Researcher: The target is a bacterial Activator of Hsp90 ATPase homologue 1/2-like C-terminal domain-containing protein: MTTFSTKRAIPASPSSVFAAFQNPDRLARWWGPHGFTNTFETFEFQPGGKWVFSMHGPDGKTYPNESMFVSIVPNSEIVIRHVCQPHFQLTITLQEHPAGTLLAWEQAFDDDSVANAIRHIVETANEQNLDRLCAEVQSDALSAS

The starting minibinder is: SLSLGEKMKKMAELAKLYKKLEGLNEELKELEEEEAEADGMDKAEVKRKITANMDKHFPVIDDIFQVSQ

Predicted structure:
């Protein structure tokens, strides 16, 4: 099992960051690396719930995605099982921090050879995805003022 | 189960796709090294090149998974 791990300090409360996952319109805006958009078919944001959607790449190609929410602890943890290829489990934890939230992103792949072949692109995409999350959270804070 | 001939064709196609992926990964590594040293507008241009490289990865990875099924 190969795991890609990263962390991000986000200047917003854990509840503010969690809300960006819970709201399907918001999640669809920021999920994926730069240039990706999303169309959700099913979004059951609860333990055991389905998350079925299409990712639309900047190349014009559409990538179907099927995932499941393994567990959800409000404001604290989201565990996602990627059911389509590549097979992985993503654990996102939100910890209160003096600067706001410390988000941990841990992506565990079932197949080590697959993970090693795509490591560089996936790690780069994960950082871009977290950049988009930060922007989404900051944009919401400005709108709420 | 797949015949020996079908297995050999699958393995040959996967080898081609993984070789293409390796080349894209090597280019991406070089671009990320350039990004670390770039500033201002040069950094923005390198970031655009990184995005273009990543766009080439996604269909190759998708093809790998379809052939593997």
């Amino acid at each position: 099992m190969t795991t890609f791990s990263t962390k991000r300090a986000i200047p917003a409360s854990p509840s503010s960051v969690f809300a960006a996952f819970q709201n399907p319109d918001r999640l669809a805006r920021w999920w994926g690396p730069h240039g990706f958009t999303n169309t959700f078919e099913t979004f059951e944001f609860q333990p055991g719930g389905k998350w079925v959607f299409s990712m639309h790449g900047p190349d014009g190609k559409t990538y179907p995605n099927e995932s499941m929410f393994v567990s959800i602890v409000p404001n604290s943890e989201i565990v996602i099982r990627h059911v389509c290829q590549p097979h992985f489990q993503l654990t996102i934890t939100l910890q209160e921090h003096p600067a706001g939230t410390l988000l941990a992103w841990e992506q565990a792949f079932d197949d080590d050879s697959v993970a090693n072949a795509i490591r560089h692109i996936v790690e780069t995409a994960n950082e871009q995805n977290l950049d988009r999350l930060c922007a989404e959270v900051q944009s919401d804070a400005l709108s709420a003022s | 189960s797949l015949s020996l001939g079908e297995k050999m064709k699958k393995m040959a196609e996967l080898a081609k796709l993984y070789k293409k992926l390796e080349g894209l990964n090597e280019e991406l590594k070089e671009l990320e090294e350039e990004e670390a040293e770039a500033d201002g507008m040069d950094k923005a241009e390198v970031k655009r090149k990184i995005t273009a490289n990543m766009d080439k990865h996604f269909p190759v990875i998708d093809d790998i998974f379809q052939v593997s099924q």

Modeller: Every structure and binding outcome here is predicted rather than measured.

Researcher: The first round is L28D/D62G. Binder L28 rests on target H120, while D62 forms a salt bridge with target K61 and touches Y63. What happens?

Modeller: Predicted binding is about the same, so the start remains the baseline. D28 hydrogen-bonds to target H120, and G62 gives up the salt bridge. The gain and loss may cancel.

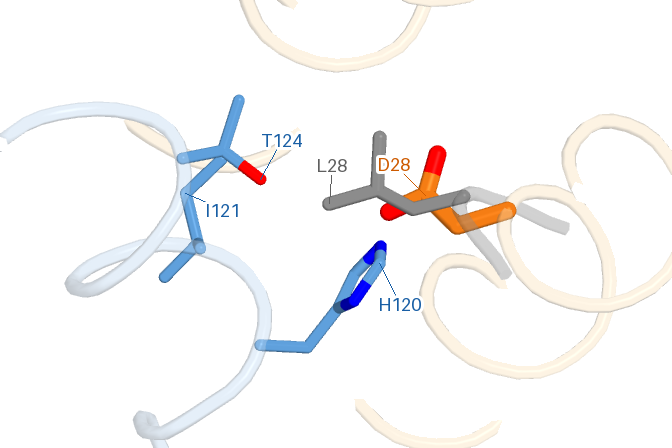
L28D beside target H120, I121 and T124, with the old side chain gray, the new one orange and target residues blue. Only one of the repeated predictions is pictured each time, with dashes for its possible hydrogen bonds; some don't hold up in repeat predictions, and the text doesn't count them.

Researcher: What about L21W/F58Q? L21 touches target A117, and F58 sits among target P33, F36, Y63 and I121.

Modeller: It is predicted to bind worse, with no reliable placement. Polar glutamine probably suits that hydrophobic patch poorly, though tryptophan's bulk could also matter.

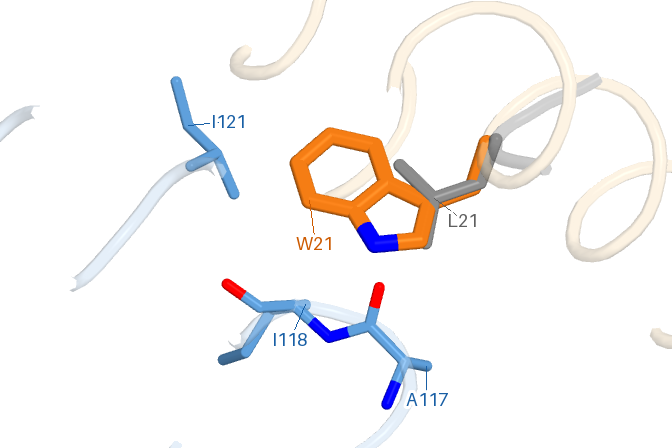
L21W overlaid on the baseline pose, near target A117, I118 and I121.

Researcher: F58L/P59I changes that same phenylalanine, plus a proline grazing target D59, K61 and Y63.

Modeller: This is a poorer predicted binder, and its contacts are uncertain. Leucine stays hydrophobic but may fill the patch less well than a ring; P59I could contribute too.

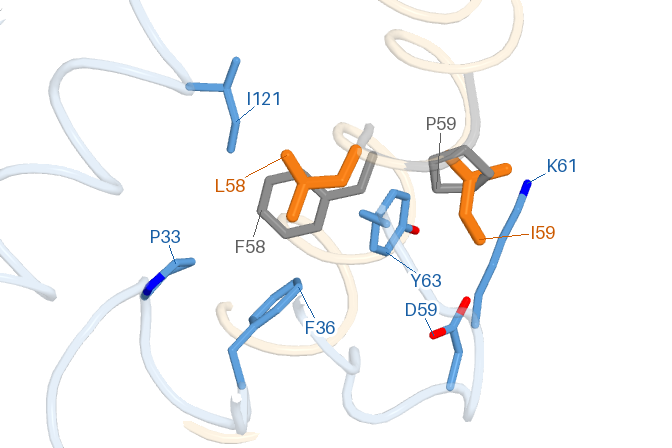
F58L/P59I with target P33, F36, K61, Y63 and I121.

Researcher: And H57Y/D62E? H57 lies against target I121, and D62 pairs with target K61.

Modeller: The pair is predicted to impair binding, leaving no dependable pose. Glutamate keeps the charge, so the larger size of either replacement may be responsible.

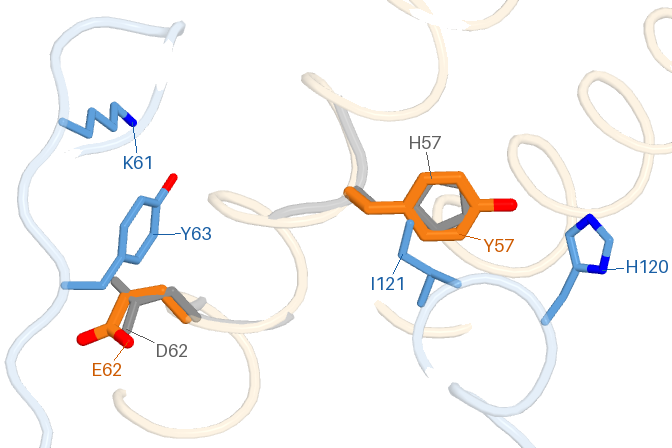
H57Y/D62E with target K61, Y63, H120 and I121.

Researcher: D62G/D63K replaces the salt-bridging aspartate and its neighbour, which only brushes target K61.

Modeller: That is a predicted loss, with the docking unresolved. Since D62G is tolerated alongside L28D, I suspect the trouble is removing both acids while adding positive charge near target K61.

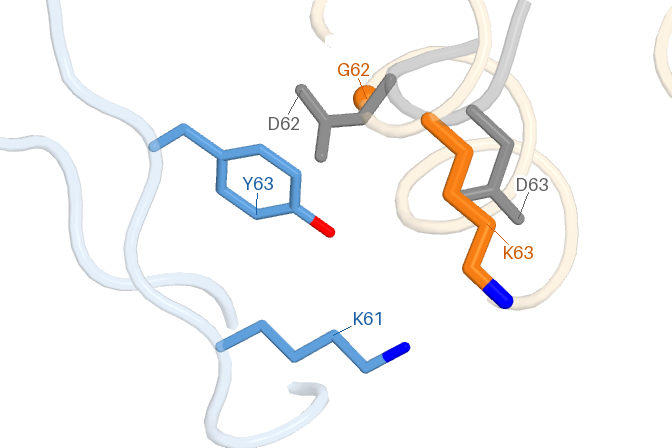
D62G/D63K beside target K61 and Y63.

Researcher: How does L28S/F65Y fare? L28 meets target H120, and F65 lies on target Q85, P86 and V114.

Modeller: It is predicted to bind more weakly, without a trustworthy pose. Serine offers less packing surface, and tyrosine's hydroxyl may be awkward to bury.

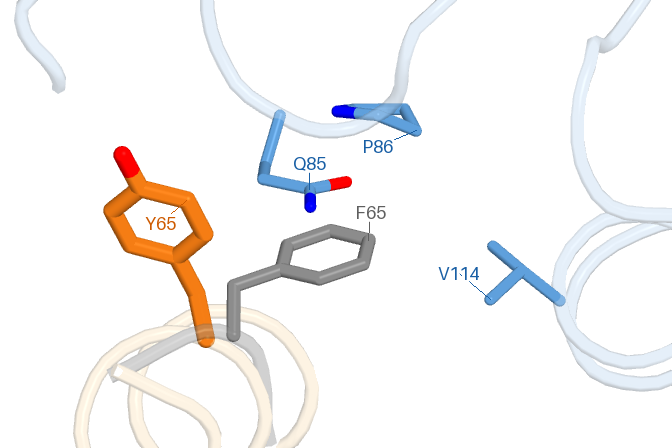
F65Y overlaid on the baseline pose, near target Q85, P86 and V114.

Researcher: L21W/D62I alters the contact with target A117 and the salt bridge to target K61.

Modeller: Predicted binding is worse, and the placement is unclear. Both variants carrying W21 lose, hinting at crowding, but neither isolates it.

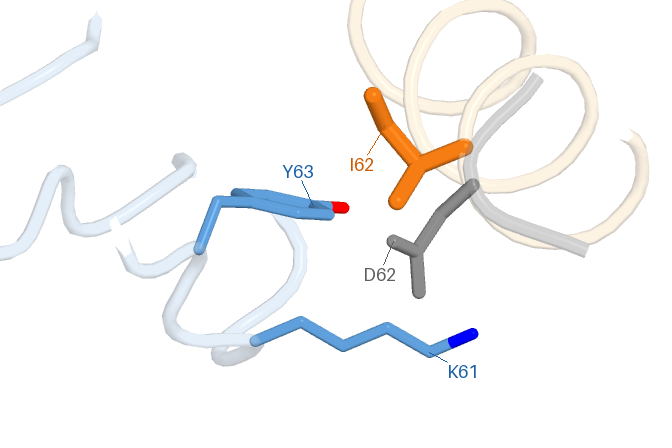
D62I beside target K61 and Y63.

Researcher: Next is L28Y/A52K. L28 leans on target H120, while A52 has no consistent target contact.

Modeller: This is a better predicted binder and becomes the baseline. Y28 stays against target H120 and hydrogen-bonds to T124. Binder N25 and H57 gain hydrogen bonds to target H120, while binder K29 and E32 lose touch with it. This rearrangement may help, although K52, still without a partner, could act indirectly.

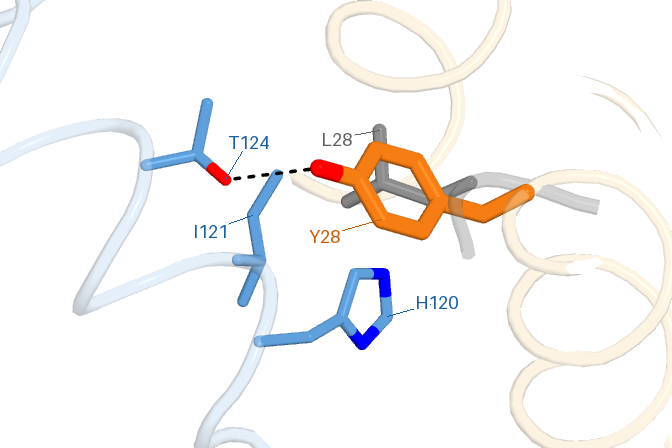
L28Y beside target H120, I121 and T124.

Researcher: N25T/Y28L replaces the residues now hydrogen-bonding to target H120 and T124, respectively. What follows?

Modeller: A large predicted gain, making this the baseline, with K52 retained. T25 and L28 both nestle against target H120. Binder K29 touches it again, and E32 regains its hydrogen bond as H57 lets go. With leucine simply restored, threonine plausibly fits beside that histidine better than asparagine, though it is never tested alone.

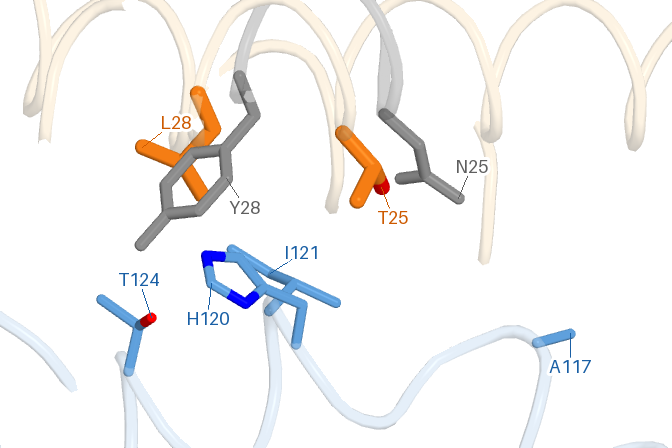
N25T/Y28L with target A117, H120, I121 and T124.

Researcher: And L21F/T25G? L21 now just skims target A117 and I118, and T25 contacts target H120.

Modeller: It is predicted to bind far worse, with no clear bound arrangement. Glycine removes a packing side chain and tends to destabilize helices, while phenylalanine may crowd the target helix.

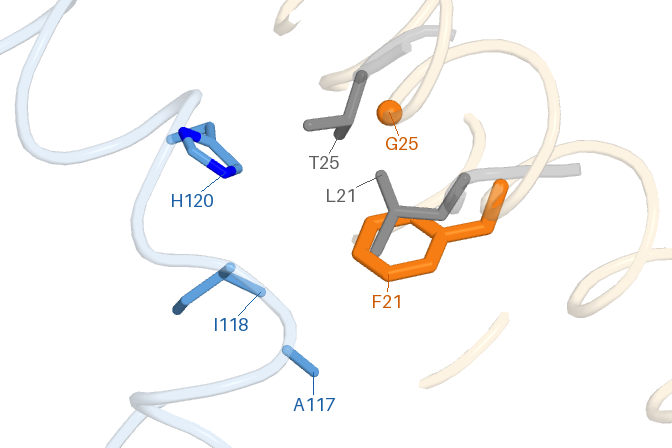
L21F/T25G with target A117, I118 and H120.

Researcher: In M54N/P59Y, the methionine spans target I121, T124, A125 and Q128, and the proline touches target K61.

Modeller: The predicted loss is large, and the contacts cannot be trusted. Short, polar asparagine probably cannot replace methionine's flexible hydrophobic reach, though tyrosine may also interfere.

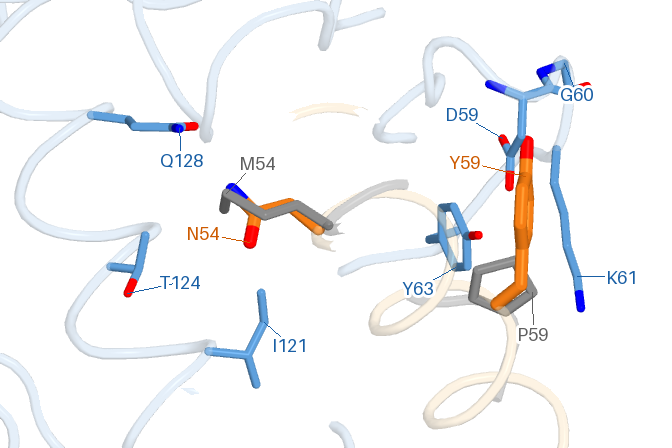
M54N/P59Y overlaid on the baseline pose, near target K61, Y63, I121, T124 and Q128.

Researcher: What of L21R/F65H? L21 is at the edge of target A117 and I118, while F65 covers target Q85, P86 and V114.

Modeller: This is a far poorer predicted binder, with no settled position. Both mutations bring polar groups toward largely nonpolar surfaces, which is probably costly.

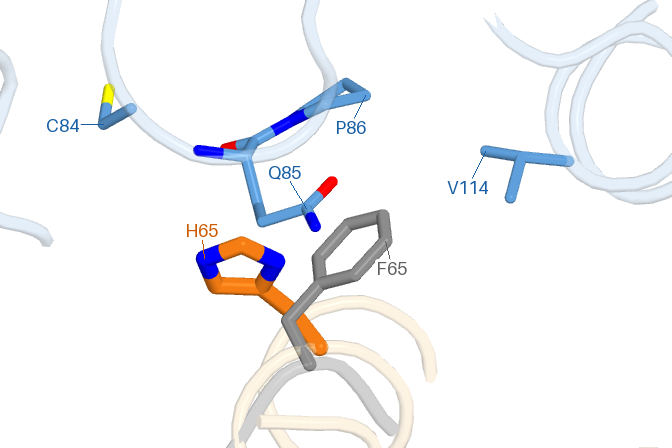
F65H overlaid on the baseline pose, near target C84, Q85, P86 and V114.

Researcher: K29Y/F65H pairs that same histidine mutation with a change to a lysine resting on target H120.

Modeller: It is predicted to bind more weakly. Y29 keeps that contact, while H65 hydrogen-bonds to target Q85 but loses P86 and V114. The polar bond apparently does not repay the lost hydrophobic packing.

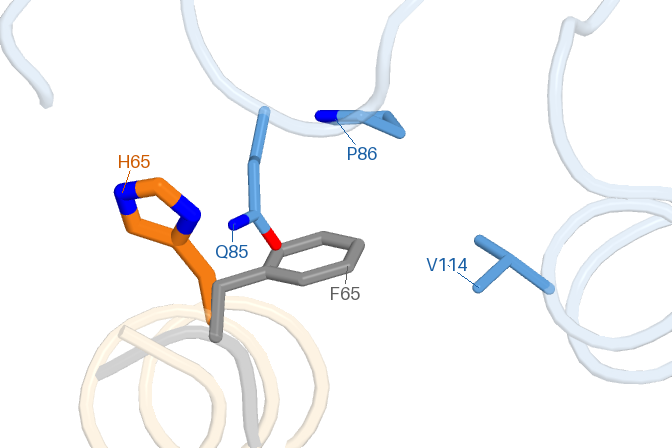
F65H beside target Q85, P86 and V114.

Researcher: How about R48E/P59S? R48 has no regular target partner, and P59 sits against target K61.

Modeller: The pair is predicted to improve binding and becomes the baseline. S59 hydrogen-bonds to target K61 and makes a backbone hydrogen bond with target Y63. Binder T51 reaches target P58, although binder D55 nears the like-charged target D59. The new bonds and removal of a helical proline may explain the gain; E48 makes no steady contact but could contribute.

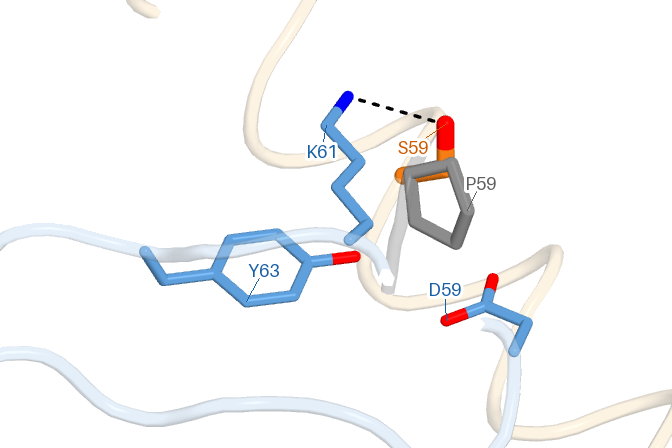
P59S beside target D59, K61 and Y63.

Researcher: D55G/D62H replaces two acids: D55 against target P58 and D59, and D62 against target K61 and Y63.

Modeller: Predicted binding is essentially unchanged, so the baseline stays. G55 hardly reaches the target, and H62 keeps target Y63 without the salt bridge. Relief of charge repulsion may offset the lost contacts.

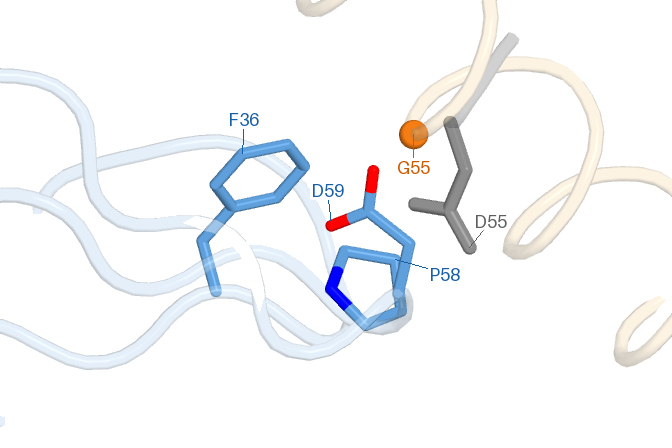
D55G beside target F36, P58 and D59.

Researcher: And T51Y/F58W? T51 touches target P58, and F58 occupies the patch of target P33, F36, Y63 and I121.

Modeller: It is predicted to bind about equally well and is not carried forward. W58 keeps those partners and adds target A125, while Y51 meets target H34. Binder D63 loses a salt bridge to target K61. The patch seems to accept a larger ring.

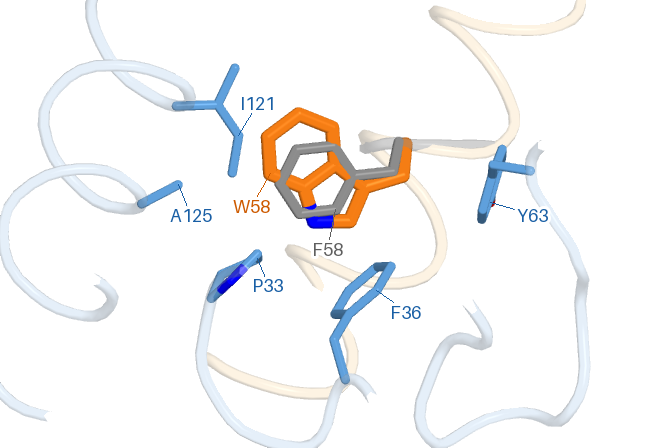
F58W among target P33, F36, Y63, I121 and A125.

Researcher: What does L28A/E32K do? L28 contacts target H120 and I121, and E32 hydrogen-bonds to target H120 and T124.

Modeller: It gives a predicted loss. A28 scarcely reaches target H120, and K32 finds no steady partner. Lost packing and lost hydrogen bonds could each be responsible.

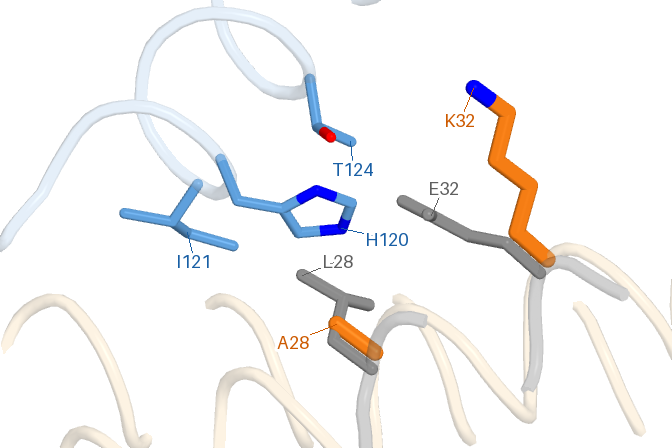
L28A/E32K with target H120, I121 and T124.

Researcher: Which design is best overall?

Modeller: The one carrying N25T/R48E/A52K/P59S, which has a confidently modelled interface and is predicted to bind far better than the start: SLSLGEKMKKMAELAKLYKKLEGLTEELKELEEEEAEADGMDKAEVKEKITKNMDKHFSVIDDIFQVSQ

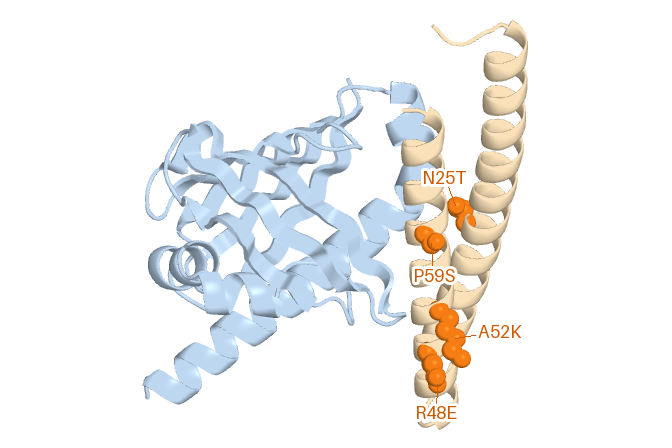
The final complex, with the target pale blue, the binder pale orange and side chains differing from the start as orange spheres.

Researcher: What does this target want from a binder?

Modeller: The predictions favor hydrophobic anchors on the binder's second helix: methionine at 54 along the target helix, an aromatic ring at 58 against target P33, F36, Y63 and I121, and phenylalanine at 65 over target P86 and V114. On the first helix, they favor T25, L28 and hydrogen-bonding E32 around target H120. Near target K61, they favor serine at 59 with neighbouring acids, although the salt bridge from binder D62 appears dispensable.

Because the mutations come in pairs, single-position preferences are inferences. The predictions argue against polar replacements at binder positions 54, 58 and 65, bulky residues at 21, glycine at 25, and lysine at 32 or 63.